The target is the transcriptional regulator MraZ from Chitinophagaceae.

Target sequence: MAGFLGEYEATVDAKGRFLLPAGLKKQMPEGTTTLVINRGMDECLWMYLLDDWKKVEDRLREVNPYDSRENRMVRKALIAGAVYVEFDSAGRLNLSKILSEYAGLEKDIVLAGDIDKIEIRDKTKYNKLFESLTPEKLSGMASAILGSGSSTQG

Starting minibinder sequence: SAILARLDRFEEAVRRFLQEPGLTRGNRAILRRMLRKVEELRASGLSDSEKEAEASKMEELLMLISAFEQLRRTNPEYKARYGGEAQ

Predicted complex (target, then binder):
């Protein structure tokens, strides 16, 4: 599995359903019928294939003798909030009211591939979140992460 | 190994993204540099932990490049400023 990439738009209907964009569907293994949706960070949702969720779940359940009881309880609560969702006959997925309200989803949403998960955000909030994203910022990050790529001196 | 599989998955994602029409010239160059970095990591003597740290940084950058390219296509201000060019 190559991981999810790209941003796609969808519309949530009055019952909380949206059609998974074809571009993301084709990035999934053939025969995928069930996904996991959980709360993400900063008013978003994270959606996983079952195999990827299992890895996250295993890490969250891992016992660490130096981990506090409070940290274990928070991790258990995060797992307990996850929901299995199945495609309906029309290829739609249903978002619970609780998850939709957590992420502030109105009508138009963006689904963004993030390799091992798909991030779901309200379209207006998504656009606002990345207002300061510029070619200069990307180039600076690339230099820091990948090393200098200046072409002026070869 | 787990890190080599992660790098393979990342590389495939980058190569698939390079197939997208209309990427800016700058972002296309960054994606190609990512492919070179993957090869360097495979050949390096870095520990698995160090390679995973580098992979995580590259994955974050890839996500931000993808977000920028989406904004160029769909956000009115980005479309006006950056939307017309494979630059």
């Amino acid at each position: 599995m190559a991981g999810f990439l790209g941003e796609y738009e969808a519309t949530v209907d009055a019952k909380g359903r949206f059609l998974l964009p074809a571009g993301l569907k084709k990035q999934m293994p053939e025969g995928t019928t069930t996904l996991v949706i959980n709360r993400g960070m900063d008013e978003c949702l994270w959606m996983y294939l079952l195999d990827d969720w299992k890895k996250v779940e295993d890490r969250l359940r891992e016992v660490n003798p130096y981990d506090s009881r409070e940290n274990r309880m928070v991790r258990k609560a995060l797992i307990a909030g996850a929901v299995y969702v199945e495609f309906d006959s029309a290829g739609r997925l249903n978002l619970s009211k609780i998850l939709s309200e957590y992420a502030g989803l109105e009508k138009d949403i963006v689904l963004a591939g993030d390799i091992d998960k798909i991030e779901i955000r309200d379209k207006t909030k998504y656009n606002k979140l990345f207002e300061s994203l510029t070619p200069e910022k990307l180039s600076g990050m690339a230099s820091a992460i990948l090393g200098s790529g200046s072409s002026t001196q070869g | 190994s787990a890190i080599l599989a992660r790098l393979d998955r990342f590389e495939e994602a980058v190569r698939r993204f390079l197939q997208e029409p209309g990427l800016t010239r700058g972002n296309r160059a960054i994606l190609r540099r990512m492919l070179r970095k993957v090869e360097e990591l495979r050949a390096s003597g870095l520990s698995d932990s160090e390679k995973e740290a580098e992979a995580s940084k590259m994955e974050e950058l890839l996500m931000l490049i993808s977000a920028f390219e989406q904004l160029r296509r769909t956000n009115p201000e980005y479309k006006a400023r950056y939307g017309g060019e494979a630059q």

Every structure and outcome here is a computed prediction, and no binding has been measured.

## Mutant 1: Y78M

Might the Y78M mutant be expected to bind more poorly than the starting design? No, it should bind better. In binder helix 4, Y78 packs on target L133 and hydrogen-bonds to the backbone of F130, E131 and L133. Methionine gives this up and rests against E131, while binder R9 and M63 gain packing on target D116 and D114. These contacts do not clearly explain the gain. Y78M is carried forward in the running best.

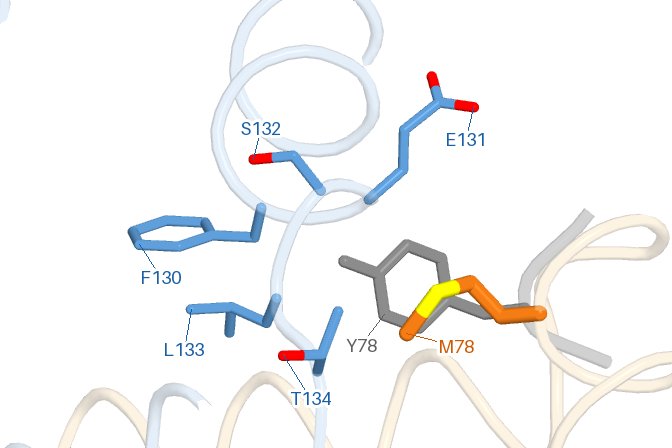
Y78M beside target F130 to T134, with the old side chain gray, the new one orange and target residues blue. In every panel, a dashed line is a polar contact in that particular model; some don't hold up in repeat predictions, and the text doesn't count them.

## Mutant 2: L71P

What is the net effect on binding when the running best takes on L71P? A large predicted loss. Binder L71, in helix 3, lies against target F130, but the mutant cannot be placed with confidence. Proline lacks a backbone NH and probably distorts the helix, besides removing leucine's nonpolar reach.

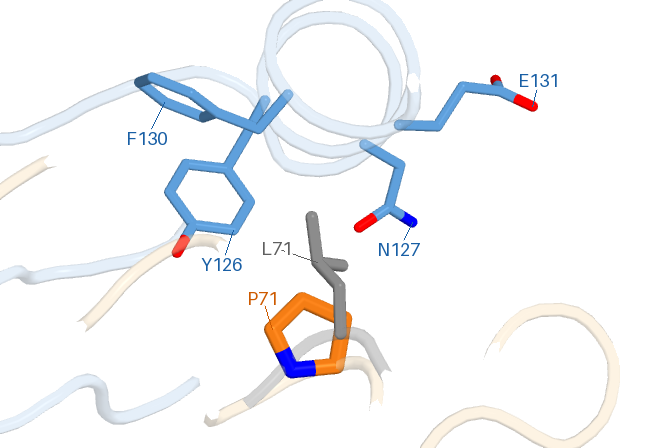
L71P laid onto the earlier pose, near target Y126, F130 and E131.

## Mutant 3: I30V

Can you tell me what I30V does to affinity? It is predicted to lower it. From binder helix 2, I30 touches target L138 and A142. Valine, a carbon shorter, reaches only A142, probably leaving this nonpolar patch underfilled. Hydrogen bonds from binder R9 to the target's M1 backbone and from binder S66 to target E7 also disappear.

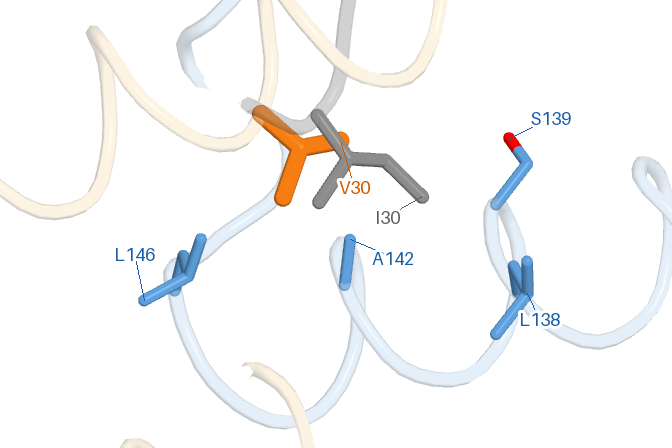
I30V beside target L138, A142 and L146.

## Mutant 4: R81E

Does R81E strengthen or weaken the complex? It greatly weakens it in the prediction, leaving no reliable pose. Binder R81, in helix 4, only grazes target E131. Reversing its charge may create repulsion with that glutamate, though so faint a contact leaves the cause uncertain.

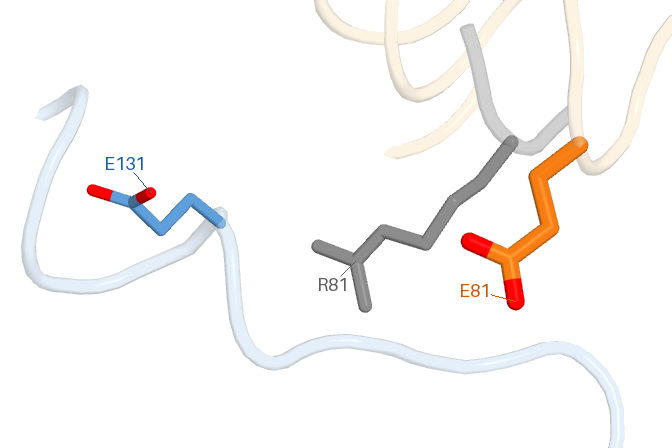
R81E laid onto the earlier pose, near target E131.

## Mutant 5: I65L

Might the I65L mutant be expected to bind more poorly? Yes, poorer binding is expected. Both side chains pack on target L138 from binder helix 3, and binder L61 even gains contact with target L146. Isoleucine's branching may fit better, but the contacts do not show why.

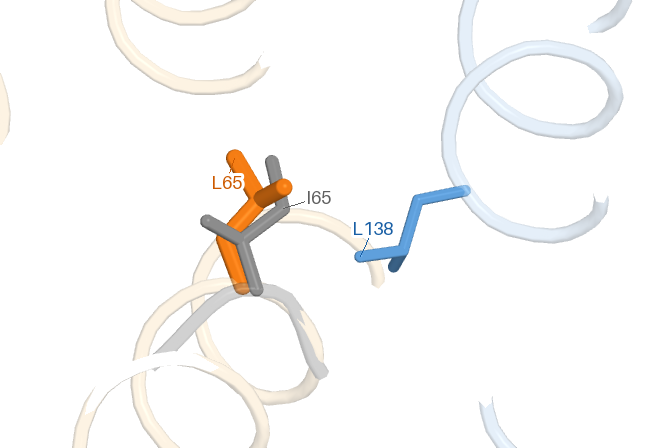
I65L beside target L138.

## Mutant 6: M34Y

What is the net effect of M34Y on binding? A large predicted loss. Binder M34, in helix 2, rests on target L146, whereas the tyrosine mutant has no trustworthy placement. A rigid ring may not fit where a slender, flexible chain does.

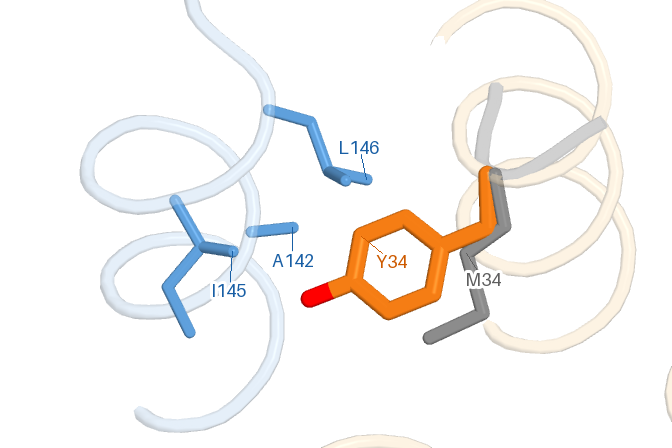
M34Y laid onto the earlier pose, near target A142, I145 and L146.

## Mutant 7: M63W

What does M63W do to affinity? It should lower it. Binder M63, in helix 3, lies against the target's acidic D114 and E119. Tryptophan meets R121, L129 and F130 instead, and binder R9 loses its hydrogen bond to target M1. A bulky, uncharged ring seems a poor match for this acidic strand surface.

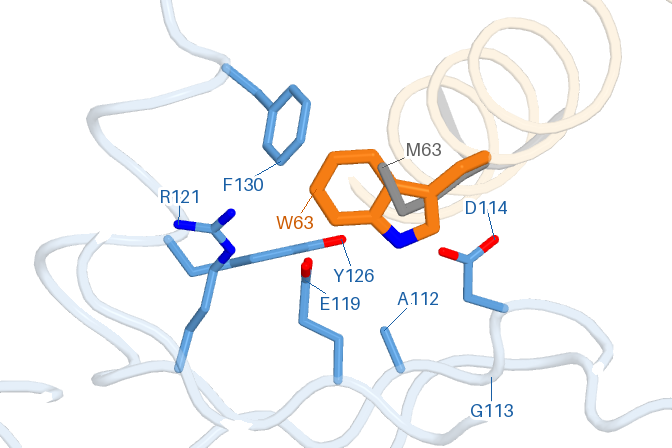
M63W among target D114, E119, R121 and F130.

## Mutant 8: L62M

Does L62M strengthen or weaken the complex? The model has it weakening. In the running best, L62 of binder helix 3 just brushes target I115, and methionine keeps no stable target contact. Binder R9 and S66 lose their hydrogen bonds to target M1 and E7, so leucine may help hold the surrounding interface in place.

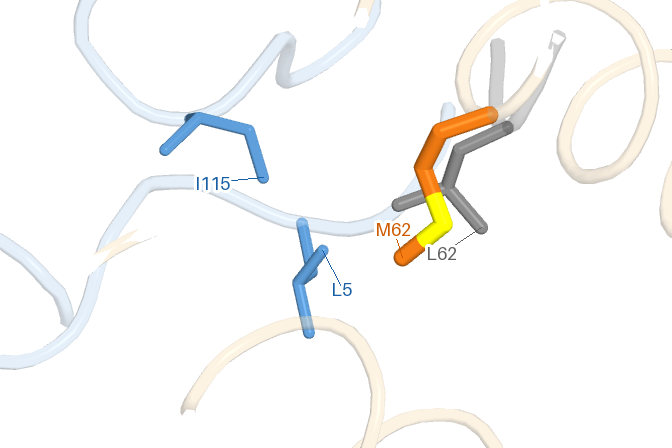
L62M near target L5 and I115.

## Mutant 9: L61M

Might the L61M mutant be expected to bind more poorly? Yes, weaker binding is predicted. Binder L61, in helix 3, sits against target M141, A142 and I145. Methionine keeps these and adds L138, while binder R9 loses its hydrogen bond to target M1. Leucine's compact shape may matter more here than extra reach.

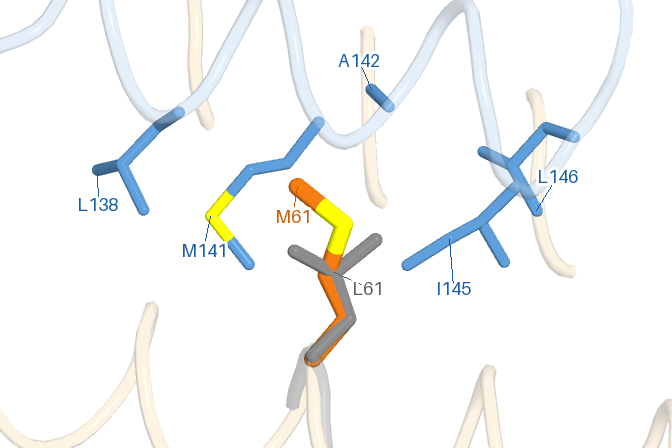
L61M beside target L138, M141, A142 and I145.

## Mutant 10: A13L

What is the net effect of A13L on binding? A predicted gain. In binder helix 1, A13 scarcely reaches target L5 and I115. Leucine packs on G3 and I115, probably filling a nonpolar gap near the target's N-terminus. Binder R9 loses its hydrogen bond to target M1, but an unfavorable approach between binder R6 and target R59 also goes. A13L joins Y78M in the running best.

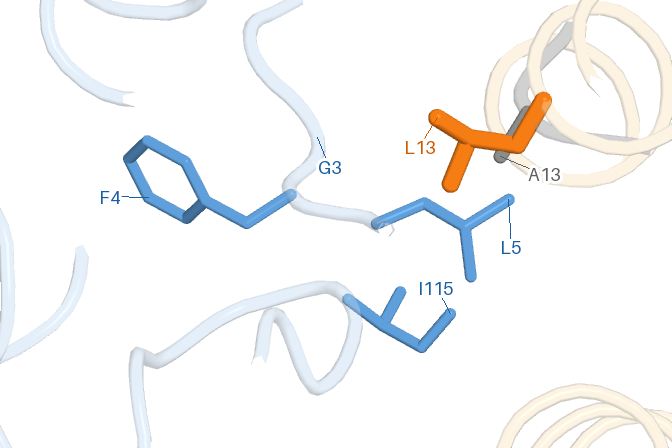
A13L beside target G3, F4, L5 and I115.

## Mutant 11: M63R

Can you tell me what M63R does to affinity? It is predicted to raise it greatly. Binder M63, in helix 3, now packs only on target D114. Arginine keeps that contact, reaches F130 and forms salt bridges with E7 and E119. Matching this acidic patch apparently outweighs the nearby positive charge of target R121, and offers something tryptophan cannot. Binder L13 also gains contact with target F4, while binder A67 loses a backbone hydrogen bond to target E7. M63R is added to the running best.

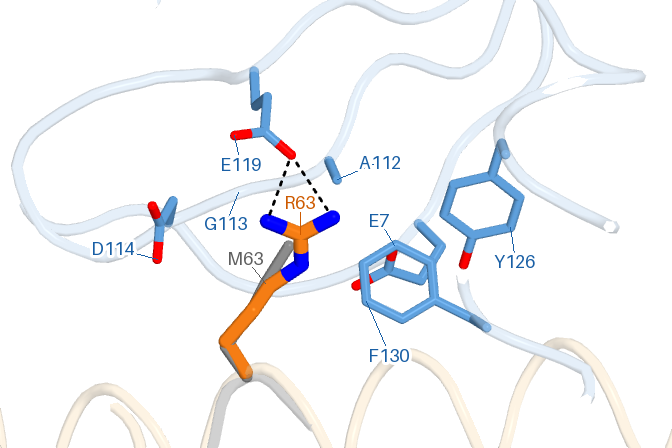
M63R among target E7, D114, E119 and F130.

## Mutant 12: Y82L

Does Y82L strengthen or weaken the complex? It should weaken it considerably. Binder Y82, in helix 4, packs on target P135, while leucine only skims L133 and P135. Aromatic rings sit well against proline, and losing that fit may unsettle the interface. Despite some new contacts elsewhere, binder R63 loses its salt bridge to target E7.

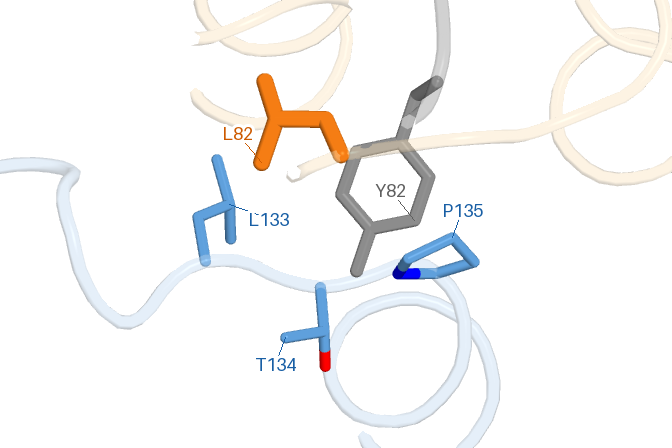
Y82L near target L133, T134 and P135.

## Mutant 13: A67R

Might the A67R mutant be expected to bind more poorly? Yes, much poorer binding is expected. Binder A67, in helix 3, sits against target F130. Arginine keeps that contact, touches Y126 and forms salt bridges with E7 and E119. However, binder R63 trades its bridge to target E7 for one to D114, and binder S66 loses its hydrogen bond to E7. The long side chain seems to crowd a site already well served.

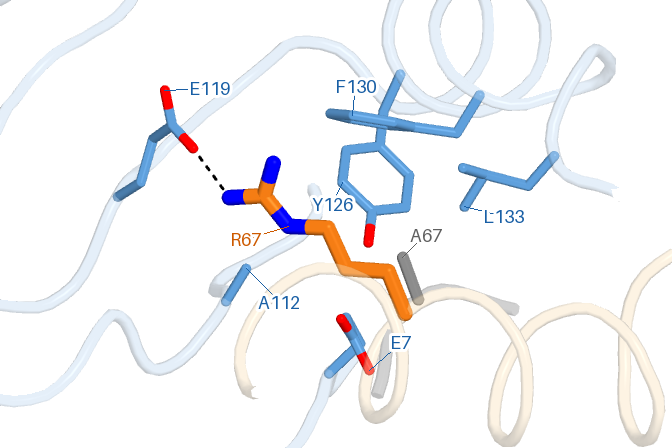
A67R among target E7, E119, Y126 and F130.

## Mutant 14: Q70S

What is the net effect of Q70S on binding? Essentially none is predicted. Glutamine and serine both touch target E7 from binder helix 3, suggesting that glutamine's extra length contributes little. The running best keeps Q70.

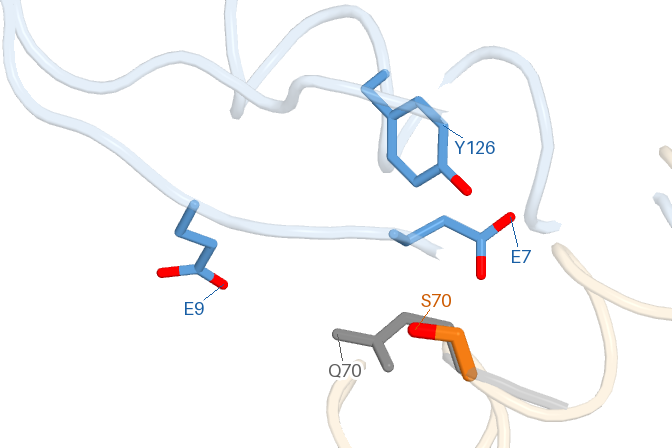
Q70S near target E7, E9 and Y126.

## Mutant 15: A67L

What does A67L do to affinity? It is predicted to lower it sharply. Leucine retains alanine's contact with target F130 and adds L133, but binder R9 loses its packing on target G3, I115 and D116. Since arginine also fares badly here, size is the likely problem: a larger side chain may keep binder helix 3 from seating closely.

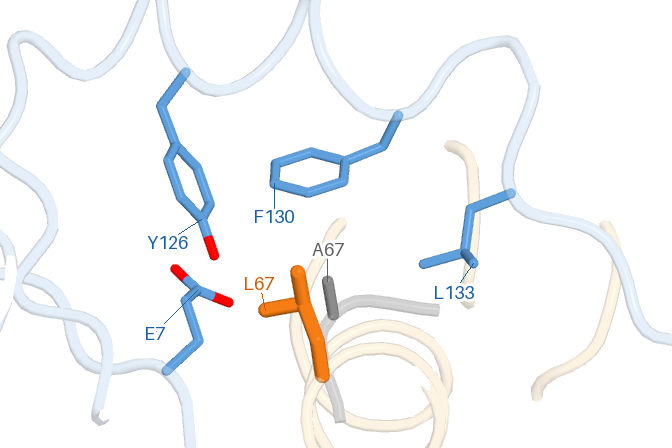
A67L near target E7, Y126, F130 and L133.

## Mutant 16: R9F

Does R9F strengthen or weaken the complex? The modelled complex is much weaker. From binder helix 1, R9 packs on target M1, A2, G3, I115 and D116 and forms a salt bridge with D52. Phenylalanine keeps only M1, A2 and G3, and binder R63 exchanges its bridges to target E7 and E119 for one to D114. Arginine's charge and reach probably help anchor this end of the interface.

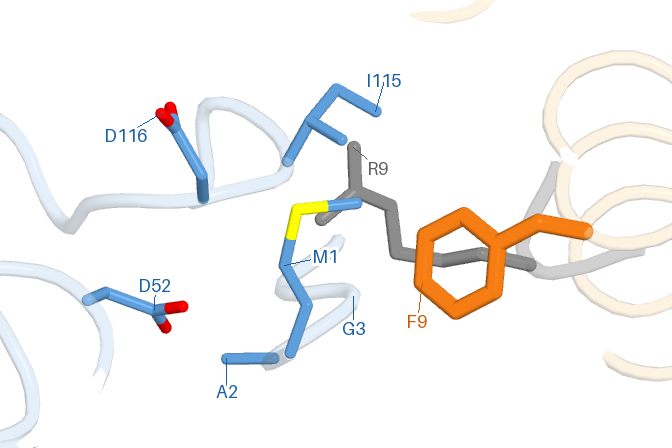
R9F near target M1, A2, G3, D52, I115 and D116.

## Mutant 17: L13D

Might the L13D mutant be expected to bind more poorly? Yes, far poorer binding is expected. Binder L13, in helix 1, nestles against target G3, F4, L5 and I115. With aspartate the binder shifts, the new side chain only grazes target M41, and binder R9 loses its salt bridge to target D52. A short, charged group is probably costly to bury in the nonpolar spot that leucine fills.

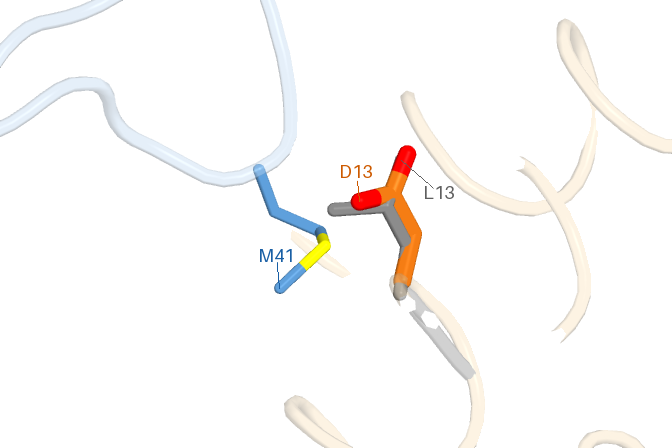
L13D near target M41, with the old binder laid onto the new pose.

## What the target asks of a binder

The best design overall combines A13L, M63R and Y78M. It has a confidently modelled interface and is predicted to bind far better than the start.

Final sequence: SAILARLDRFEELVRRFLQEPGLTRGNRAILRRMLRKVEELRASGLSDSEKEAEASKMEELLRLISAFEQLRRTNPEMKARYGGEAQ

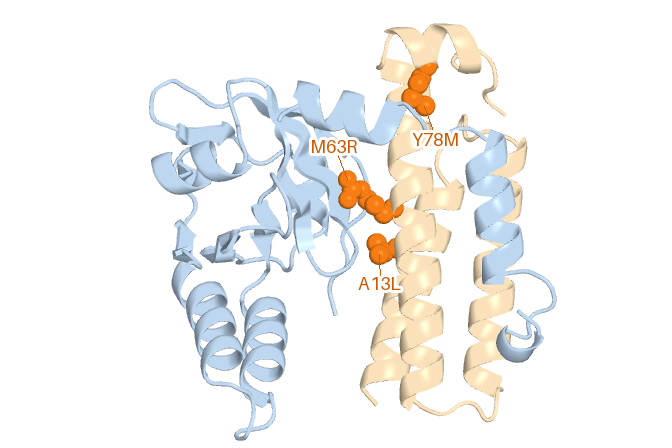
The whole final complex, with the target pale blue, the binder pale orange and the changed side chains as orange spheres.

The predictions favor well-fitted nonpolar side chains along the target's C-terminal helices. Binder I30, M34, L61 and I65 cover the stretch from target L138 to L146, and even conservative edits there lower predicted binding. Binder L71 meets target F130, while the rings of binder F68 and Y82 meet target P135. Near the target's N-terminus, leucine is favored at binder positions 13 and 62.

Charge is favored where it finds a partner: binder R63 against target E7 and E119, and binder R9 against target D52. Binder position 67 does best with small alanine, 78 does better with methionine than tyrosine, and 70 accepts serine or glutamine.

The predictions argue against proline at binder position 71, acidic residues at 13 or 81, bulky rings at 9, 34 or 63, and larger side chains at 67. Added contacts alone do not promise better predicted binding, especially when they disturb the existing salt bridges.